# Nanobody substitutions against nucleoside 2-deoxyribosyltransferase

Target, nucleoside 2-deoxyribosyltransferase: MQKKIYIAGQFEYADDISSKMRELEKRGFLITHDWTKFESYQDDCVKMGKSAELDIDGVKNAEILICVMTDGEYEYRGTFTEIGCALGLGKKIIIINNNNNRESFCMTNCFYHHPAIIHVDSWEECLKLPCIFK

Starting nanobody, numbered sequentially along the chain: DVQLVESGGGVVQPGGSLRLSCVASGYISGKYAVGWYRQAPGKEREKVAHISSGDSPYYADSAKGRFTISRDESKNTVYLQMNSLRPEDTAAYYCRAIFSRYRTFYWGQGTLVTVSS

Co-folded model of the target and the binder:
Amino acid sequence: MQKKIYIAGQFEYADDISSKMRELEKRGFLITHDWTKFESYQDDCVKMGKSAELDIDGVKNAEILICVMTDGEYEYRGTFTEIGCALGLGKKIIIINNNNNRESFCMTNCFYHHPAIIHVDSWEECLKLPCIFK
Amino acid sequence: DVQLVESGGGVVQPGGSLRLSCVASGYISGKYAVGWYRQAPGKEREKVAHISSGDSPYYADSAKGRFTISRDESKNTVYLQMNSLRPEDTAAYYCRAIFSRYRTFYWGQGTLVTVSS
Repeated sequence: MQKKIYIAGQFEYADDISSKMRELEKRGFLITHDWTKFESYQDDCVKMGKSAELDIDGVKNAEILICVMTDGEYEYRGTFTEIGCALGLGKKIIIINNNNNRESFCMTNCFYHHPAIIHVDSWEECLKLPCIFK
Repeated sequence: DVQLVESGGGVVQPGGSLRLSCVASGYISGKYAVGWYRQAPGKEREKVAHISSGDSPYYADSAKGRFTISRDESKNTVYLQMNSLRPEDTAAYYCRAIFSRYRTFYWGQGTLVTVSS
């Protein structure tokens, strides 16, 4: 049975996140939507809206949402929108944050602390979770 | 739109230092991230360092402890200070600006760094 994963994260790190998607594919997972494939919005709210549709469809189709939150100065507004969607649908949610301290800005968002979320400190630890490893 | 011009490359002996500059010009409508990449002949381009739009630095393992990325917002310039250079650092170095607002990327033309005795 091929488990379906959506990976969320900061666009500025899209190349690093694309590598993570490829690694999961090699391990037999299906990536439900690859938002790291470049597409410029450039003055086009219709393109922004289409991107939002695809991202949310990706979350809806996934069994597991993995959130890469490794920039302590970033708000992760889009990622938290996707987390809200996943929480509402009862999806499994993993947050990766190697800056897991009170100074990390994403930790000031109350949804970060939702009790249903699984927290790990690294990508390597994420890969060892029973929901991923098996 | 946005143009990036790298400078500061050259020939240097092992153990030497160079400071690369990436100057952004044109219409700059907000904060942006800058990555430094390098490509040696016959190899894939690899990220060396990155400074986020919030000024958070990142370094590849090959660069940690030797390279420092910084930004001068008043000059729209990002620097890569490269110390303790090794022959394996020889490559063309490129900067890339990343604007999340419209998901756009701009590449510079590259600057050549040669480390040889």

All structures and binding effects described here come from computation, and none has been measured.

## CDR2 and CDR3 against the target's loops

What does S56Y + R103L do to the starting nanobody, which serves as the template?

Prediction: The mutant underperforms in silico. In the template, Ser56 of CDR2 hydrogen-bonds to target Asp71, while Arg103 of CDR3 lies against target Phe11 and Tyr41 and hydrogen-bonds to the latter. Tyrosine is much bulkier than serine, and leucine lacks arginine's reach and polar tip. The mutant cannot be placed reliably on the target, and either substitution could be responsible. The template stays.

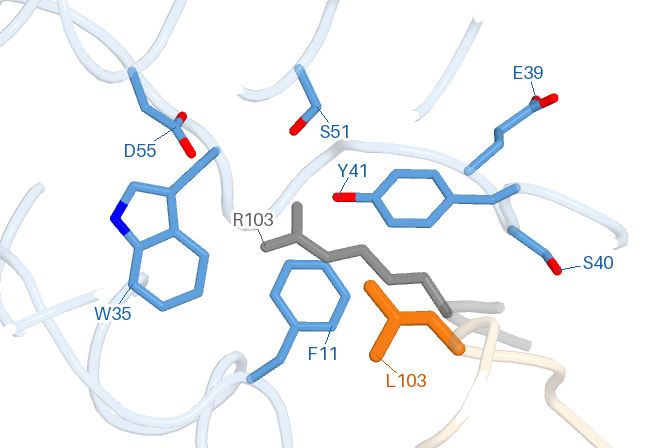
R103L near target Phe11 and Tyr41, with the old side chain gray, the new one orange and target residues blue. In every panel, a dashed line is a polar contact in that particular model; some don't hold up in repeat predictions, and the text doesn't count them.

How does S53N + R101I, in CDR2 and CDR3, compare with the template?

Prediction: It is predicted to diminish binding and is set aside. The binder's Ser53 engages target Glu12 through both backbone and side-chain hydrogen bonding, whereas Arg101 only grazes target Tyr41 and Met48. No dependable complex emerges. Asparagine may hold its polar group too far out to replace the serine hydroxyl, although the lost arginine could also matter.

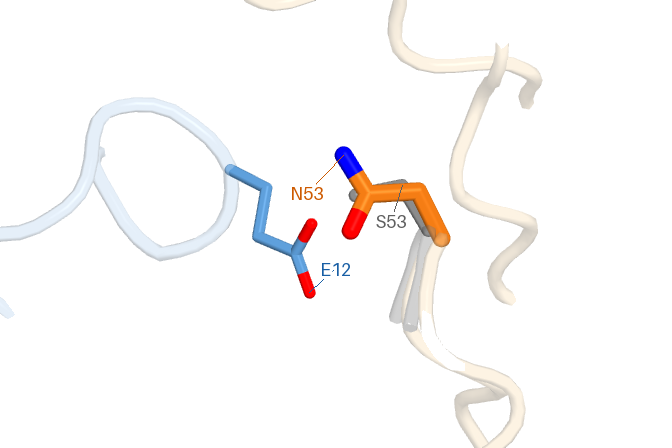
S53N beside target Glu12.

## CDR1 and CDR3

What follows from G30E + S100A, in CDR1 and CDR3?

Prediction: This mutant outperforms the template in silico and replaces it. Neither glycine nor glutamate at binder position 30 makes lasting contact, and Ala100 brushes target Phe11 and Glu12 just as serine does. The binder's Ile98 even loses its packing against Glu12. The contacts do not explain the gain, and neither substitution can be credited alone.

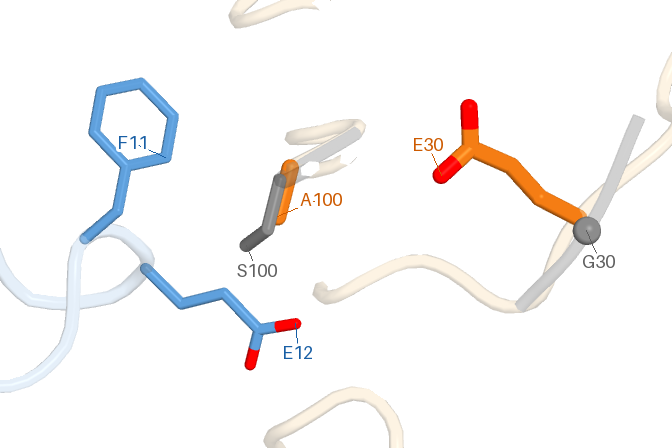
S100A and G30E, with target Phe11 and Glu12.

How does the CDR3 pair Y102H + R103V fare?

Prediction: It is predicted to be very harmful, so the template is kept. Binder Tyr102 makes backbone hydrogen bonds with target Ser40 and Tyr41, hydrogen-bonds to Asp43, and rests on Asp43 and Met48. Arg103 covers target Phe11, Phe38 and Tyr41. The mutant has no trustworthy binding position. Short, branched valine could neither span those rings nor keep arginine's hydrogen bond to Tyr41, but histidine's share in the loss is unknown.

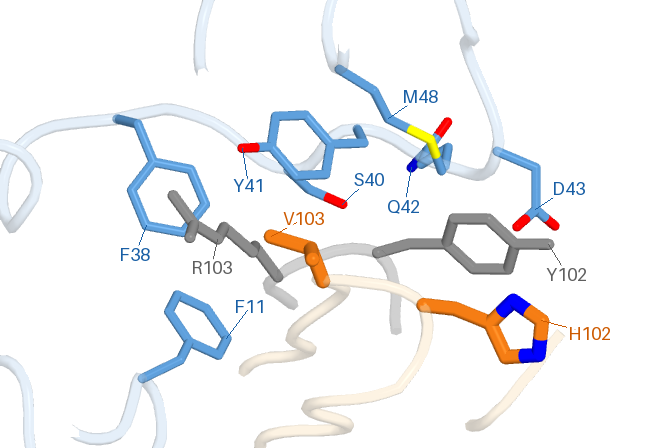
R103V and Y102H among target Phe11, Phe38, Tyr41 and Asp43.

What about Y102L alone?

Prediction: The substitution is predicted to be harmless, with no clear gain, and is not adopted. Leucine keeps the backbone hydrogen bonds to target Ser40 and Tyr41 and leans on Gln42, giving up tyrosine's contacts with Asp43 and Met48. Meanwhile, binder Arg101 forms a salt bridge with target Asp43, and Thr104 settles against target Ser40. Position 102 seems to contribute chiefly through its backbone, with neighbors able to compensate for the missing ring.

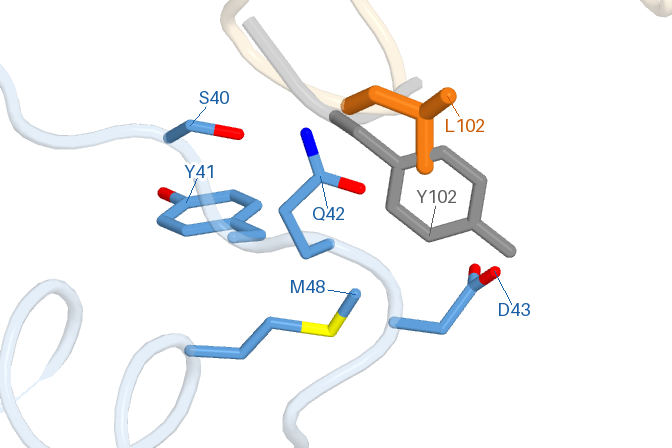
Y102L along target Ser40, Tyr41, Gln42 and Asp43.

What is the effect of I98H, earlier in CDR3?

Prediction: Modelled binding is sharply diminished, and the template is unchanged. Binder Ile98 sits against the ring of target Phe11, and with histidine there the complex becomes uncertain. This lone substitution suggests that a flat, polar imidazole is a poor replacement for a branched hydrocarbon at this spot.

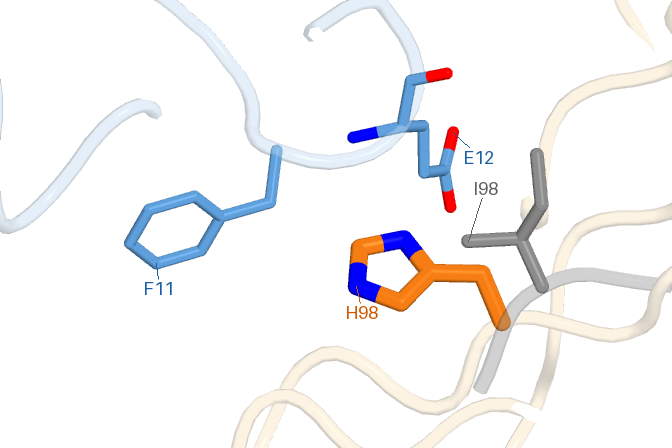
I98H next to target Phe11 and Glu12.

## Around target Phe11, Glu12 and Asp71

Where does G54T + F105Q, in CDR2 and CDR3, leave the design?

Prediction: The pair is predicted to boost binding and becomes the template. Binder Gly54 scarcely reaches target Glu73, whereas threonine hydrogen-bonds to Asp71 and packs against Glu73 and Tyr74. Its hydroxyl suits a carboxylate, and its methyl group adds contact surface. Binder Phe105 lies on target Phe38, but glutamine makes no persistent contact in this mutant. Thr54 is the likelier source of the gain, though it is never tested alone.

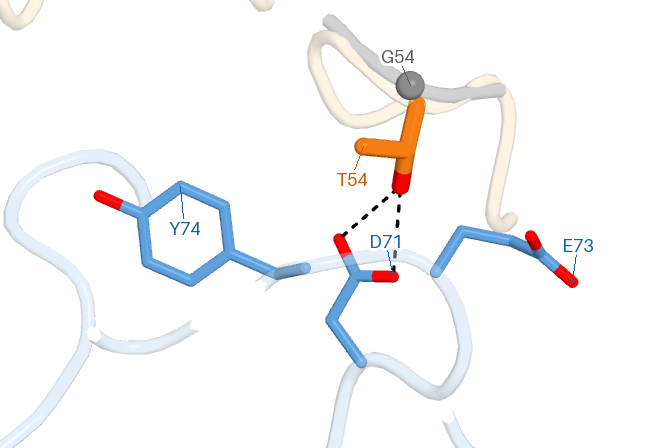
G54T with target Asp71, Glu73 and Tyr74.

What happens with S53V in CDR2?

Prediction: The mutant underperforms by a wide margin in silico and is dropped. Valine packs against target Glu12 and Tyr74, but the hydrogen bonding between binder Ser53 and Glu12 disappears, backbone bond included. Covering a carboxylate with hydrocarbon while removing its polar partner is probably costly, and the new packing does not appear to repay it.

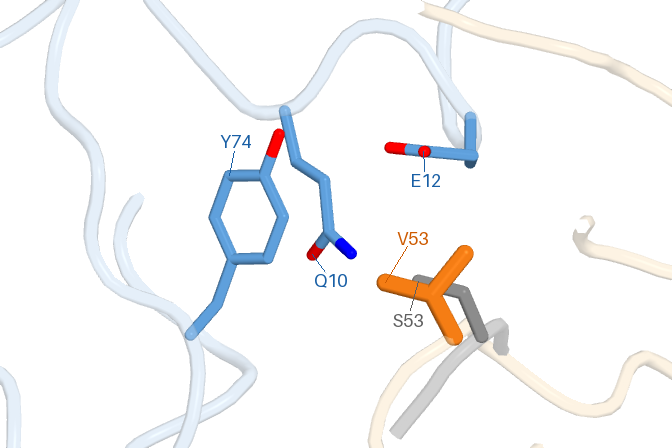
S53V near target Gln10, Glu12 and Tyr74.

How does the template respond to I98V + R103N in CDR3?

Prediction: These substitutions are predicted to be strongly harmful and are not kept. Binder Ile98 now touches both Phe11 and Glu12 of the target, while Arg103 packs on target Phe11 and Tyr41 and hydrogen-bonds to Tyr41 and Ser51. No credible complex is found. Both replacements are shorter, so they may leave Phe11 poorly covered, but their effects cannot be separated.

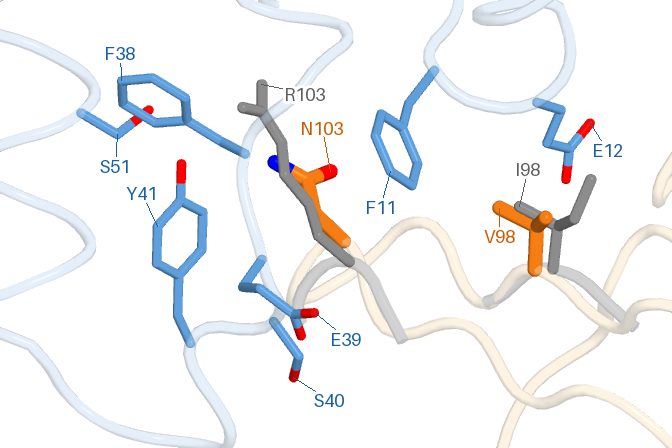
R103N and I98V around target Phe11, Glu12, Tyr41 and Ser51.

What if the pair is H50K + I98V, in CDR2 and CDR3?

Prediction: Binding is predicted to diminish greatly, leaving the template in place. Binder His50 rests against target Glu12 and Tyr13, and Ile98 against Phe11 and Glu12. The mutant's placement is unresolved. Lysine might seem suited to an acidic surface, but a flexible chain may not reproduce a ring's packing. Valine at 98, shared with the previous mutant, is equally suspect.

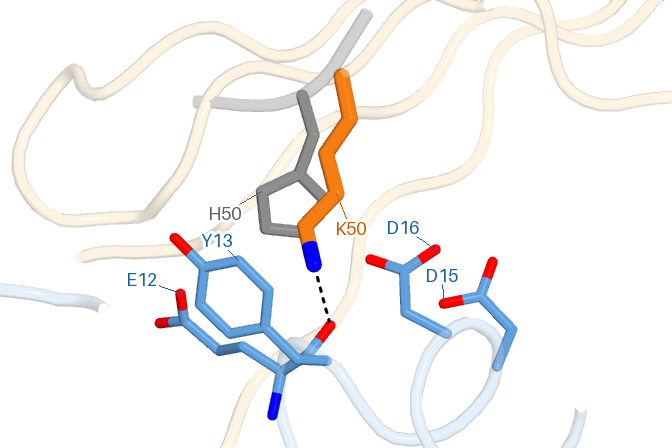
H50K facing target Glu12, Tyr13, Asp15 and Asp16.

What comes of S53Y + I98T + A100D + Y102I?

Prediction: This mutant falls far short of the template in silico and is discarded. It yields no reliable structure with the target, and several causes are plausible. Tyrosine replaces the small serine bonded to target Glu12, threonine brings polarity beside target Phe11, and aspartate adds negative charge near Glu12. Branched isoleucine at 102 might also disturb the backbone pairing with target Tyr41.

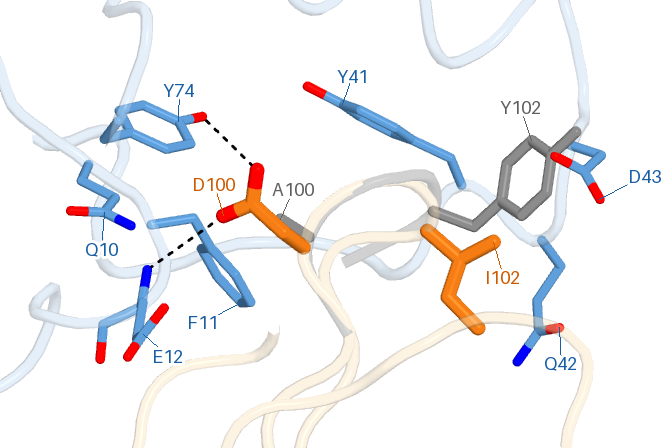
Y102I and A100D, with target Phe11, Glu12, Tyr41 and Asp43.

## The CDR loops and the edges of the interface

What does T104G do in CDR3?

Prediction: It is predicted to be harmful, so threonine stays. Either residue makes only glancing contact with target Ser40. Nearby, however, binder Tyr102 loses its hydrogen bond and packing with target Asp43, while Arg101 gains a salt bridge to that residue. Glycine may loosen the loop, which would let a position with little direct contact affect its neighbors.

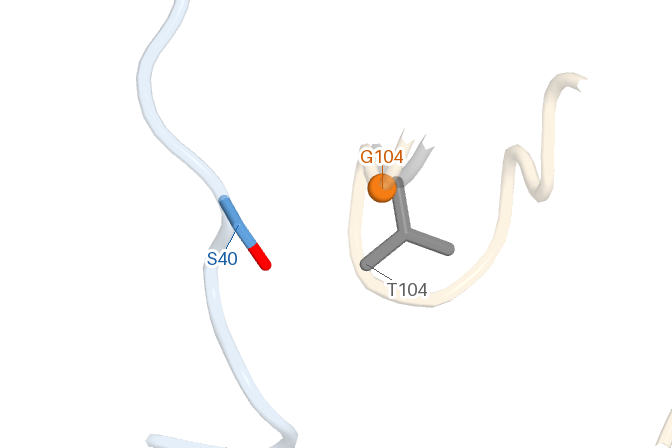
T104G beside target Ser40.

How does S52D + S53E + S56G + Y102R compare?

Prediction: A large drop in binding is predicted, and the template holds. Binder Ser52 and Ser56 hydrogen-bond to target Asp71, and Ser53 to target Glu12. The mutant replaces these hydroxyls with carboxylates or no side chain, and its binding position cannot be established. Repulsion from the target's acids is a reasonable inference, though arginine in place of Tyr102, beside target Asp43, may contribute.

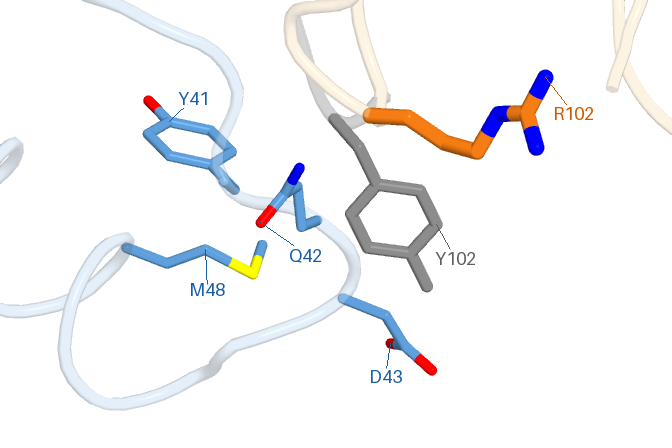
Y102R near target Tyr41, Gln42, Asp43 and Met48, with the mutant laid onto the template's pose.

What is the result of S53R + F99Y?

Prediction: The mutant underperforms badly in silico and is not carried forward. Binder Ser53 bonds to target Glu12, while Phe99 in CDR3 only skims target Phe11. No convincing complex forms. Arginine complements Glu12 in charge but may be too long for a site fitted to serine. That agrees with the other mutants at 53, although an effect of Tyr99 is not excluded.

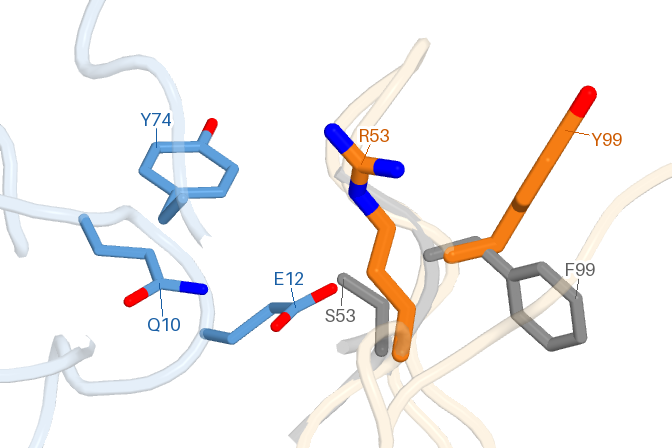
S53R and F99Y, with target Gln10, Glu12 and Tyr74.

What follows from D55G + S56L + Y58D + Y102L?

Prediction: The combination is predicted to be helpful and becomes the template. In CDR2, Leu56 exchanges serine's hydrogen bond to target Asp71 for packing, and Thr54 now packs there too. Position 55 makes no lasting contact either way, but glycine removes a negative charge and may ease the turn. In CDR3, Leu102 keeps the backbone bonds to target Ser40 and Tyr41, and Arg101 takes over polar contact with target Asp43 through a salt bridge.

There are apparent costs: Asp58, replacing a tyrosine with no steady contact, lies near the like charge of target Asp16, and framework Lys47 loses its salt bridge to target Asp15. Since Y102L alone makes little difference in an earlier template, the CDR2 changes may supply the gain, but none is isolated.

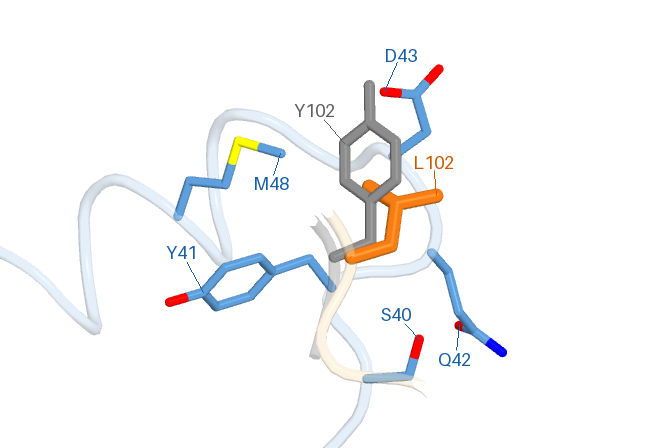
Y102L against target Ser40, Tyr41 and Asp43.

What does S29P do in CDR1?

Prediction: Proline is predicted to boost binding and is kept. Neither residue stays in contact with the target, so the effect is probably indirect, perhaps through stiffening CDR1. In CDR3, Ile98 gains packing on target Phe38 as Arg103 loses it, Arg103 hydrogen-bonds to the backbone of target Trp35, and Thr104 packs on target Ser40. Binder Ser52 loses its packing on target Tyr13.

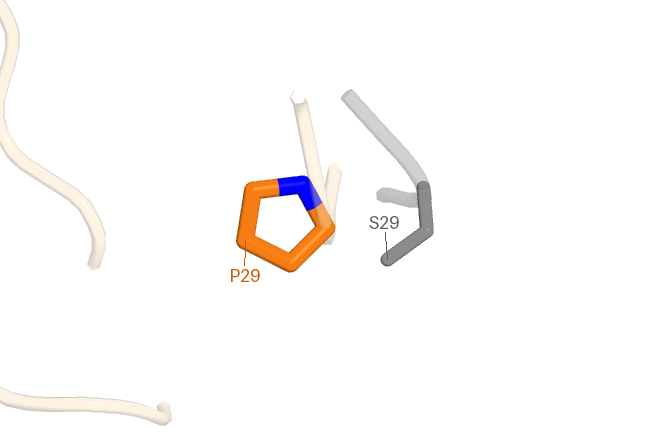
S29P, with no target residue close enough to be drawn.

## The whole interface

The best design carries S29P + G30E + G54T + D55G + S56L + Y58D + S100A + Y102L + F105Q. It far outperforms the starting nanobody in silico, with a confidently modelled interface.

Final nanobody: DVQLVESGGGVVQPGGSLRLSCVASGYIPEKYAVGWYRQAPGKEREKVAHISSTGLPDYADSAKGRFTISRDESKNTVYLQMNSLRPEDTAAYYCRAIFARLRTQYWGQGTLVTVSS

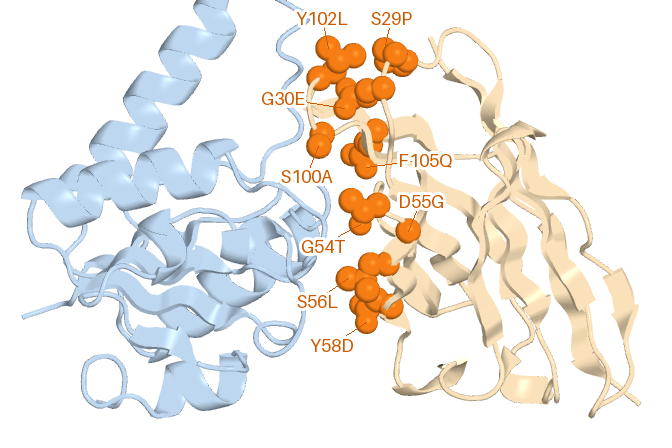
The final complex, with the target pale blue, the binder pale orange and side chains that differ from the start as orange spheres.

## What the target wants from a binder

The predictions favor small hydroxyl side chains facing the target's acidic loops: Ser53 for Glu12, and Ser52 and Thr54 for Asp71. Leucine is accepted at 56. The target's aromatic patch of Phe11, Phe38 and Tyr41 favors hydrophobic Ile98 and the long, hydrogen-bonding Arg103, while His50 covers target Tyr13. The case for Ser53 and Ile98 includes single substitutions; that for His50, Ser52, Thr54 and Arg103 rests on combinations.

Position 102 can be tyrosine or leucine, both of which preserve backbone bonding to target Ser40 and Tyr41. Binder Lys47, Arg96 and Arg101 supply positive partners for target Asp16, Asp15 and Asp43, respectively. Loop shape also seems to count, with proline favored at 29 and threonine over glycine at 104.

The predictions argue against larger or nonpolar residues at 53, polar or shorter ones at 98, shortening Arg103, and placing carboxylates at 52 and 53, directly opposite the target's own.